An aspartate on one helix of the target, a bacterial HTH ArsR-type domain-containing protein, offers a negative charge amid small nonpolar side chains. The binder facing it is a nanobody.

Target sequence: MPRQPQSPEPDEIELGAVLSALADPHRRRVVRALVHDVDASERSCTSFGLDLSKSTRSHHFKVLREAGLVRQVDRGNRSGVTLRRQDLDARFPGLLALIGDEDGD

Starting nanobody: QVQLQESGGGLVQAGGSLRLSCAVSGIDGIIDNFYWYRQAPGKQRELVAIIYLNGYTAYADSAKGRFTISRDNTKNTVYLQMDNLKPEDTAVYYCNARYGGRSYWGQGTQVTVSS

The predicted pose of the binder on its target:
């Protein structure tokens, strides 16, 4: 029975995994949008303007979730995502501000 | 001993303005991040605005265009300018500050907006 980490605990979030997850510009776009949007409400995984297939989009959110950047909730016919802001601000002070301040070329 | 003191709350008519302040004492340095939260009766505490040390700010949708967060690092103080207030902004507002890997909370200040 294979075990895959669904999401790391806050003290298990690793910088290398976070940086690897953020290397992709689509994933950075998702995280940057979430950094800017401080609402506690989740956003649909389709609301980020990614021009990608469903399978490719699903892969990107899996990478973000497993790195500890987002929490994802399955709503049946759609998925919602929220930023793990408090965990990331605690673990890596300044990281989210750096991502948020990046110009979205 | 680190202490956060909010001030500037009160009763205001809809469409009015308030400026909240939160001063941090008992530290030797500069606060990393400041957050404003609010909690209406019977509701969960919600994040309203953030200001990071590098000046980056972010706001909840309900606050965008009406609220402005700012900070004065020489006084370790964060501010929330709240304009065009609405009855649904009625809540206890809390500041939160991150310093030295720890998070500190104020006791809150009541904001009440009447029509």
């Amino acid at each position: 029975m294979p075990r895959q980490p669904q999401s790391p605990e806050p003290d298990e979030i690793e910088l290398g995994a976070v940086l690897s997850a953020l290397a992709d510009p689509h994933r950075r776009r998702v995280v940057r949008a979430l950094v800017h949007d401080v609402d506690a409400s989740e956003r649909s995984c389709t609301s980020f303007g990614l021009d990608l297939s469903k399978s490719t989009r699903s892969h990107h959110f899996k990478v973000l979730r497993e790195a500890g950047l987002v929490r994802q909730v399955d709503r049946g016919n759609r998925s919602g995502v929220t930023l793990r802001r408090q965990d990331l601000d605690a673990r890596f002070p300044g990281l989210l501000a750096l991502i948020g301040d990046e110009d979205g070329d | 001993q680190v202490q956060l003191q909010e001030s500037g709350g009160g009763l205001v008519q809809a469409g009015g303005s308030l400026r909240l302040s939160c001063a941090v004492s008992g530290i030797d340095g500069i606060i990393d991040n400041f957050y404003w939260y609010r909690q209406a009766p019977g509701k969960q505490r919600e994040l309203v605005a953030i200001i990071y040390l590098n000046g980056y700010t972010a706001y909840a949708d309900s606050a965008k265009g009406r609220f402005t967060i700012s900070r004065d690092n020489t006084k370790n103080t964060v501010y929330l300018q709240m304009d065009n207030l609405k009855p649904e902004d009625t809540a206890v507002y809390y500041c939160n500050a991150r310093y030295g890997g720890r998070s500190y909370w104020g006791q809150g200040t009541q904001v009440t907006v009447s029509s």

Every structure and binding outcome here is a prediction from modeled complexes, not a measurement. Numbering runs sequentially along each chain, without an antibody scheme.

That aspartate is D89, and at the start it accepts hydrogen bonds from the binder's Y35 and Y52. The site extends to target V35, H36 and V38 and to A97, G100 and D101. Each step is compared with the parent sequence, the best design so far.

## Step 1: Y56→Q

Changing Y56→Q in the binder's CDR2 reduces predicted binding. The tyrosine lies against target V35, A97, G100 and D101, whereas the glutamine variant has no reliable placement. A flexible amide probably covers this patch less well than a ring.

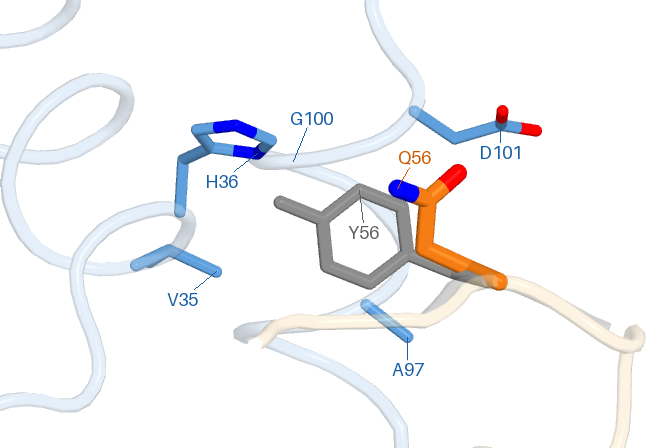
Y56→Q overlaid on the parent's pose near target V35, H36, A97, G100 and D101, with the old side chain gray, the new one orange and target residues blue. Only one of the repeated predictions is pictured each time, with dashes for its possible hydrogen bonds; only those that persist from model to model count as bonds in the text.

## Step 2: Y56→R

Y56→R is computed to be unfavorable. Arginine could in principle pair with target D101, but no dependable complex emerges. A complementary charge seems a poor substitute for ring packing here.

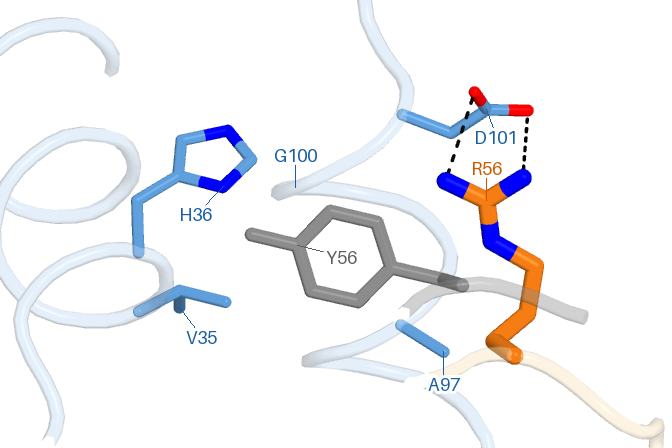
Y56→R beside target V35, H36, A97, G100 and D101.

## Step 3: I50→E

With I50→E in CDR2, predicted affinity decreases. Isoleucine rests against target V38 and R85, and with glutamate the pose becomes uncertain. Burying a carboxylate beside valine may cost more than attraction to R85 repays.

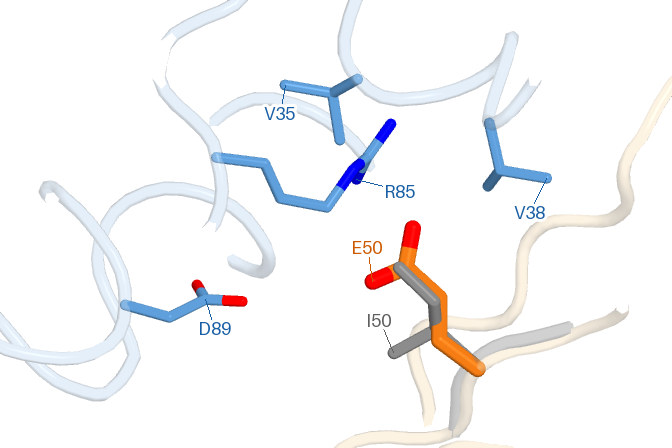
I50→E overlaid on the parent's pose near target V35, V38, R85 and D89.

## Step 4: N54→R

The predicted effect of N54→R, also in CDR2, is negative. Asparagine only grazes target A97 and D101, yet the arginine variant cannot be placed with confidence. Such light contacts do not explain the loss.

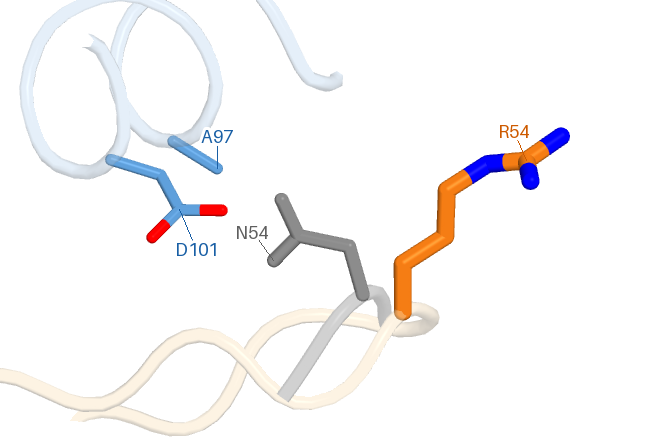
N54→R near target A97 and D101.

## Step 5: Y56→F

Y56→F greatly improves predicted binding. Phenylalanine keeps the tyrosine's contacts with target V35, A97, G100 and D101 and adds H36. The hydroxyl had no hydrogen bond to the target, so removing it plausibly spares the cost of taking a polar group out of water. F56 enters the parent sequence.

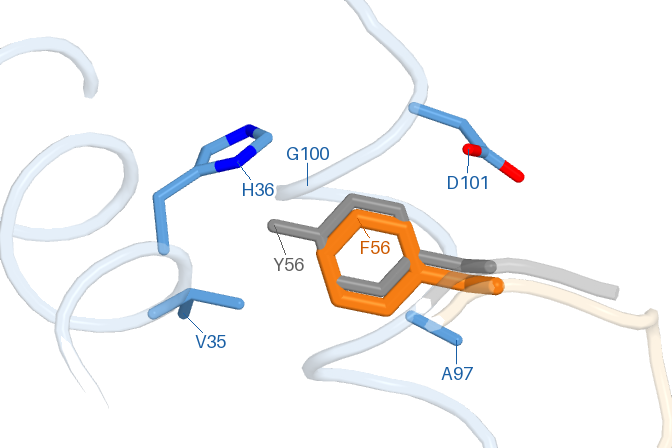
Y56→F against target V35, H36, A97, G100 and D101.

## Step 6: F56→L

Predicted affinity decreases with F56→L. Leucine still meets target H36, G100 and D101 but loses V35 and A97, and a new hydrogen bond from binder N54 to the A97 backbone does not compensate. The patch appears to need a broad ring as well as nonpolar character.

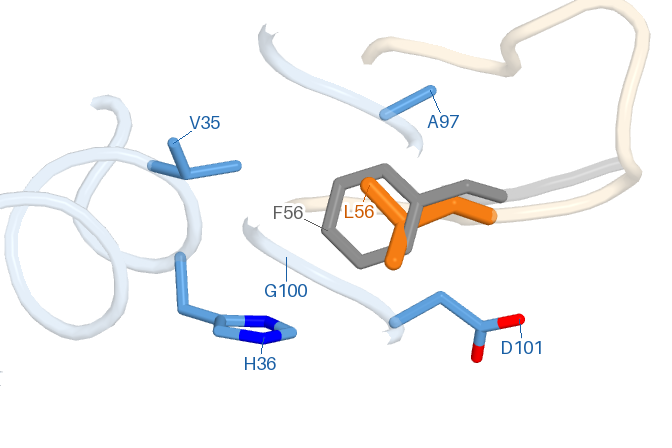
F56→L beside target V35, H36, A97, G100 and D101.

## Step 7: Y35→M

In the binder's CDR1, Y35→M is computed to be unfavorable. The hydrogen bond to target D89 disappears, and methionine finds no lasting contact. Binder N33 now bonds to D89, but binder I50 loses its packing against target V38 and R85. The tyrosine's hydroxyl may help hold the neighboring interface in place.

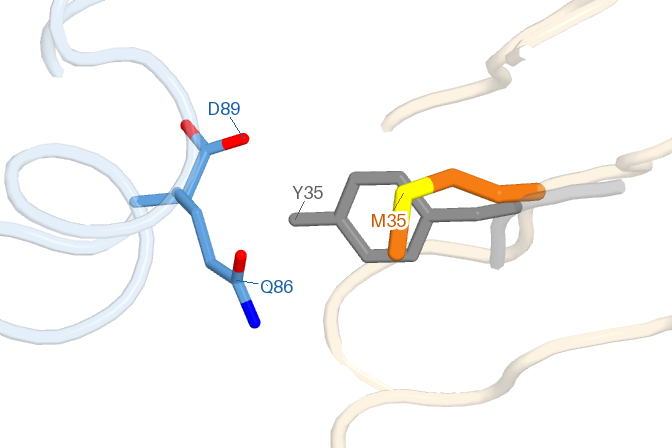
Y35→M near target Q86 and D89.

## Step 8: A58→F

A58→F in CDR2 sharply reduces predicted binding. Alanine just brushes target V35, H36 and V38, and phenylalanine leaves the complex without a credible pose. The space there may be too tight for a rigid ring.

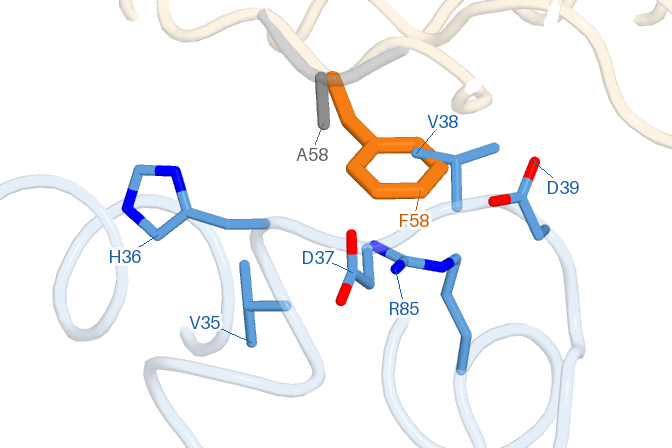
A58→F overlaid on the parent's pose near target V35, H36, D37, V38, D39 and R85.

## Step 9: Y52→N

For Y52→N in CDR2, the predicted effect is strongly negative. In this parent, the tyrosine hydrogen-bonds to target R85 and D89 while lying against D89 and A97. The asparagine variant has no settled placement, perhaps because its polar group cannot reach as far.

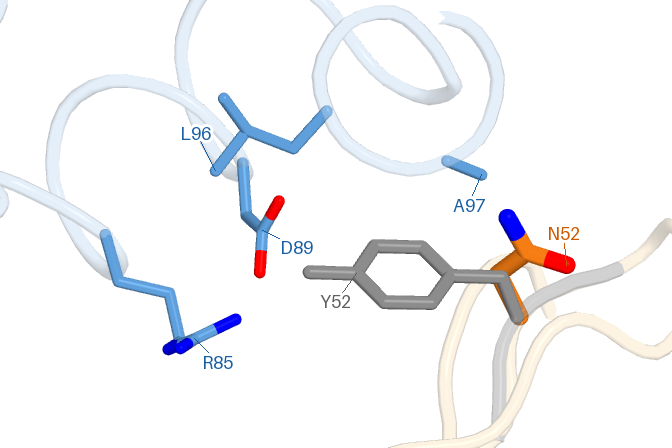
Y52→N overlaid on the parent's pose near target R85, D89, L96 and A97.

## Step 10: Y35→F

Predicted affinity decreases steeply with Y35→F. The change removes only the hydroxyl that bonds to target D89, yet the binding pose becomes unreliable. Together with the methionine result, this suggests that the hydrogen bond matters more than bulk.

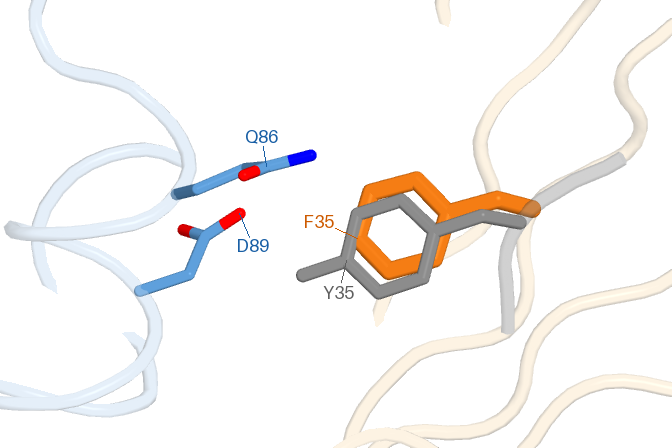
Y35→F near target Q86 and D89.

## Step 11: Y52→D

Y52→D is computed to be highly unfavorable. No trustworthy pose replaces the tyrosine's contacts with target R85, D89 and A97. Aspartate is short, cannot donate a hydrogen bond when charged, and would probably repel D89.

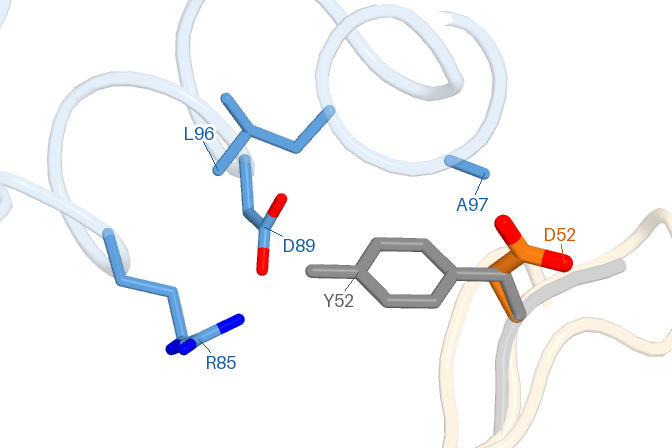
Y52→D overlaid on the parent's pose near target R85, D89, L96 and A97.

## Step 12: A58→L

Predicted binding is improved by A58→L. Leucine packs against target V35 and H36, which alanine scarcely reached, and binder D32 gains contact with target P93. Meanwhile, binder I50 loses target V38, binder F56 loses target V35, and binder Y52 gives up its bond to target R85.

Filling the gap with a side chain more adaptable than phenylalanine seems to outweigh these losses. L58 joins F56 in the parent sequence.

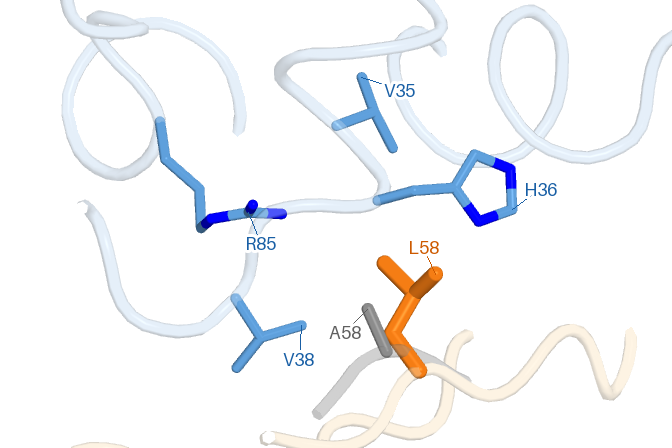
A58→L beside target V35, H36, V38 and R85.

## Step 13: L58→I

L58→I has a large negative predicted effect. Isoleucine keeps target V35 and H36 and adds V38, while binder D61 gains packing against target D39, so lost contacts are not the explanation. Branching nearer the backbone may fit poorly, or the acidic D61 and D39 may come too close.

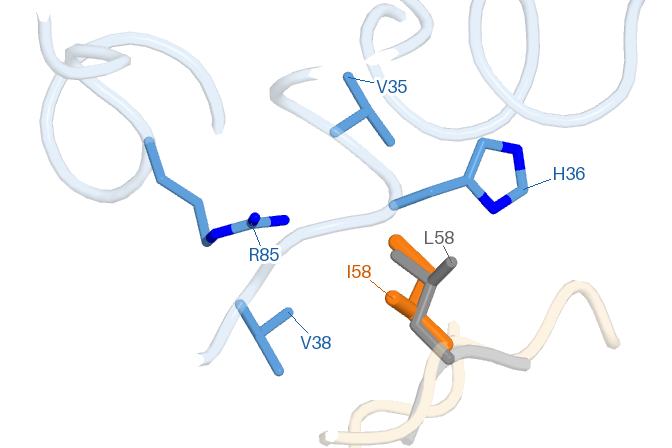
L58→I beside target V35, H36, V38 and R85.

## Step 14: Y52→F

With Y52→F, predicted binding is greatly reduced. The tyrosine bonds to target D89 and packs against D89 and A97. Phenylalanine keeps the ring but lacks the hydroxyl, and no convincing complex forms. Alongside asparagine and aspartate, it suggests that this position needs a donor held at the end of a ring.

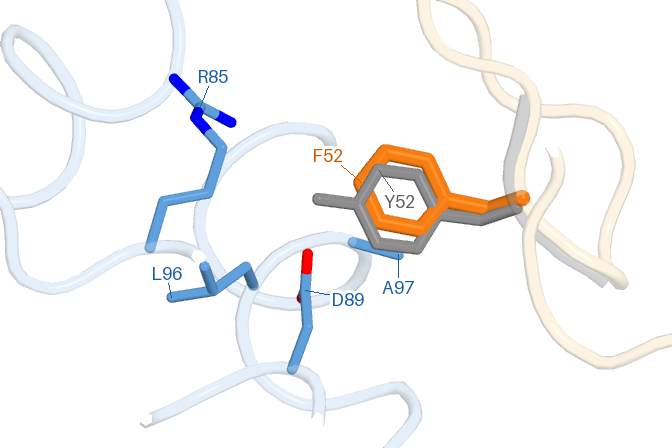
Y52→F near target R85, D89, L96 and A97.

## Step 15: F56→E

Predicted affinity decreases markedly for F56→E. The ring covers target A97, G100 and D101 in this parent, while the glutamate variant's position is uncertain. The change likely both sacrifices packing and sets a negative charge beside D101.

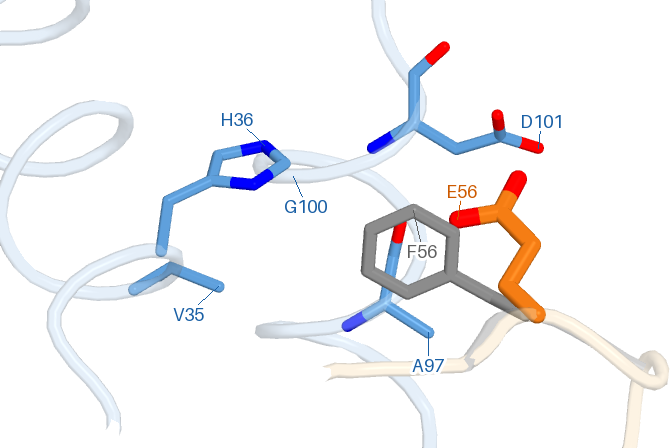
F56→E overlaid on the parent's pose near target V35, H36, A97, G100 and D101.

## Step 16: R98→I

R98→I in CDR3 increases predicted affinity. In this parent, arginine hydrogen-bonds to target Q86 and lies against D89 and A90. Isoleucine drops the bond but keeps the packing, and binder Y35 now packs against D89 too. A compact nonpolar side chain may supply the useful contact without the cost of partly burying a charge. I98 is kept.

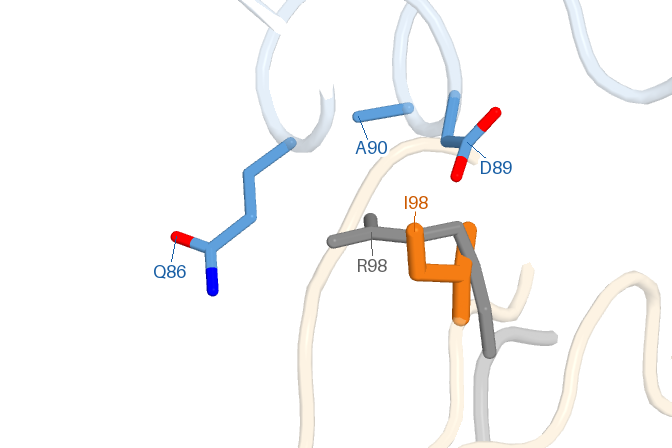
R98→I beside target Q86, D89 and A90.

## What the target wants from a binder

The best design carries Y56→F + A58→L + R98→I. Its complex is modeled with confidence, and its predicted binding is greatly improved over the start.

Final nanobody: QVQLQESGGGLVQAGGSLRLSCAVSGIDGIIDNFYWYRQAPGKQRELVAIIYLNGFTLYADSAKGRFTISRDNTKNTVYLQMDNLKPEDTAVYYCNAIYGGRSYWGQGTQVTVSS

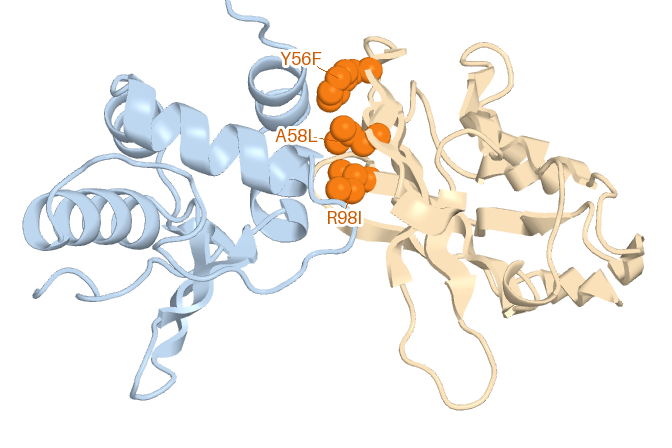
The whole final complex, with the target pale blue, the binder pale orange and side chains that differ from the start as orange spheres.

The predictions favor tyrosines at binder positions 35 and 52, both hydrogen-bonding to target D89. Around them, they favor nonpolar side chains of particular shapes: phenylalanine at 56 over target H36, A97, G100 and D101, leucine at 58 against target V35 and H36, and isoleucine at 98 against target D89 and A90. Isoleucine at 50, beside target R85, is preferred to glutamate. The framework adds untested contacts, from binder Y37 to target Q86, binder L47 to target V38, and binder D61 to target D39.

The predictions argue against losing either hydroxyl that meets D89, placing a polar or smaller side chain at 56, or using phenylalanine or isoleucine at 58. Every charge introduced, at binder positions 50, 52, 54 and 56, reduces predicted binding, even with an opposite charge nearby on the target.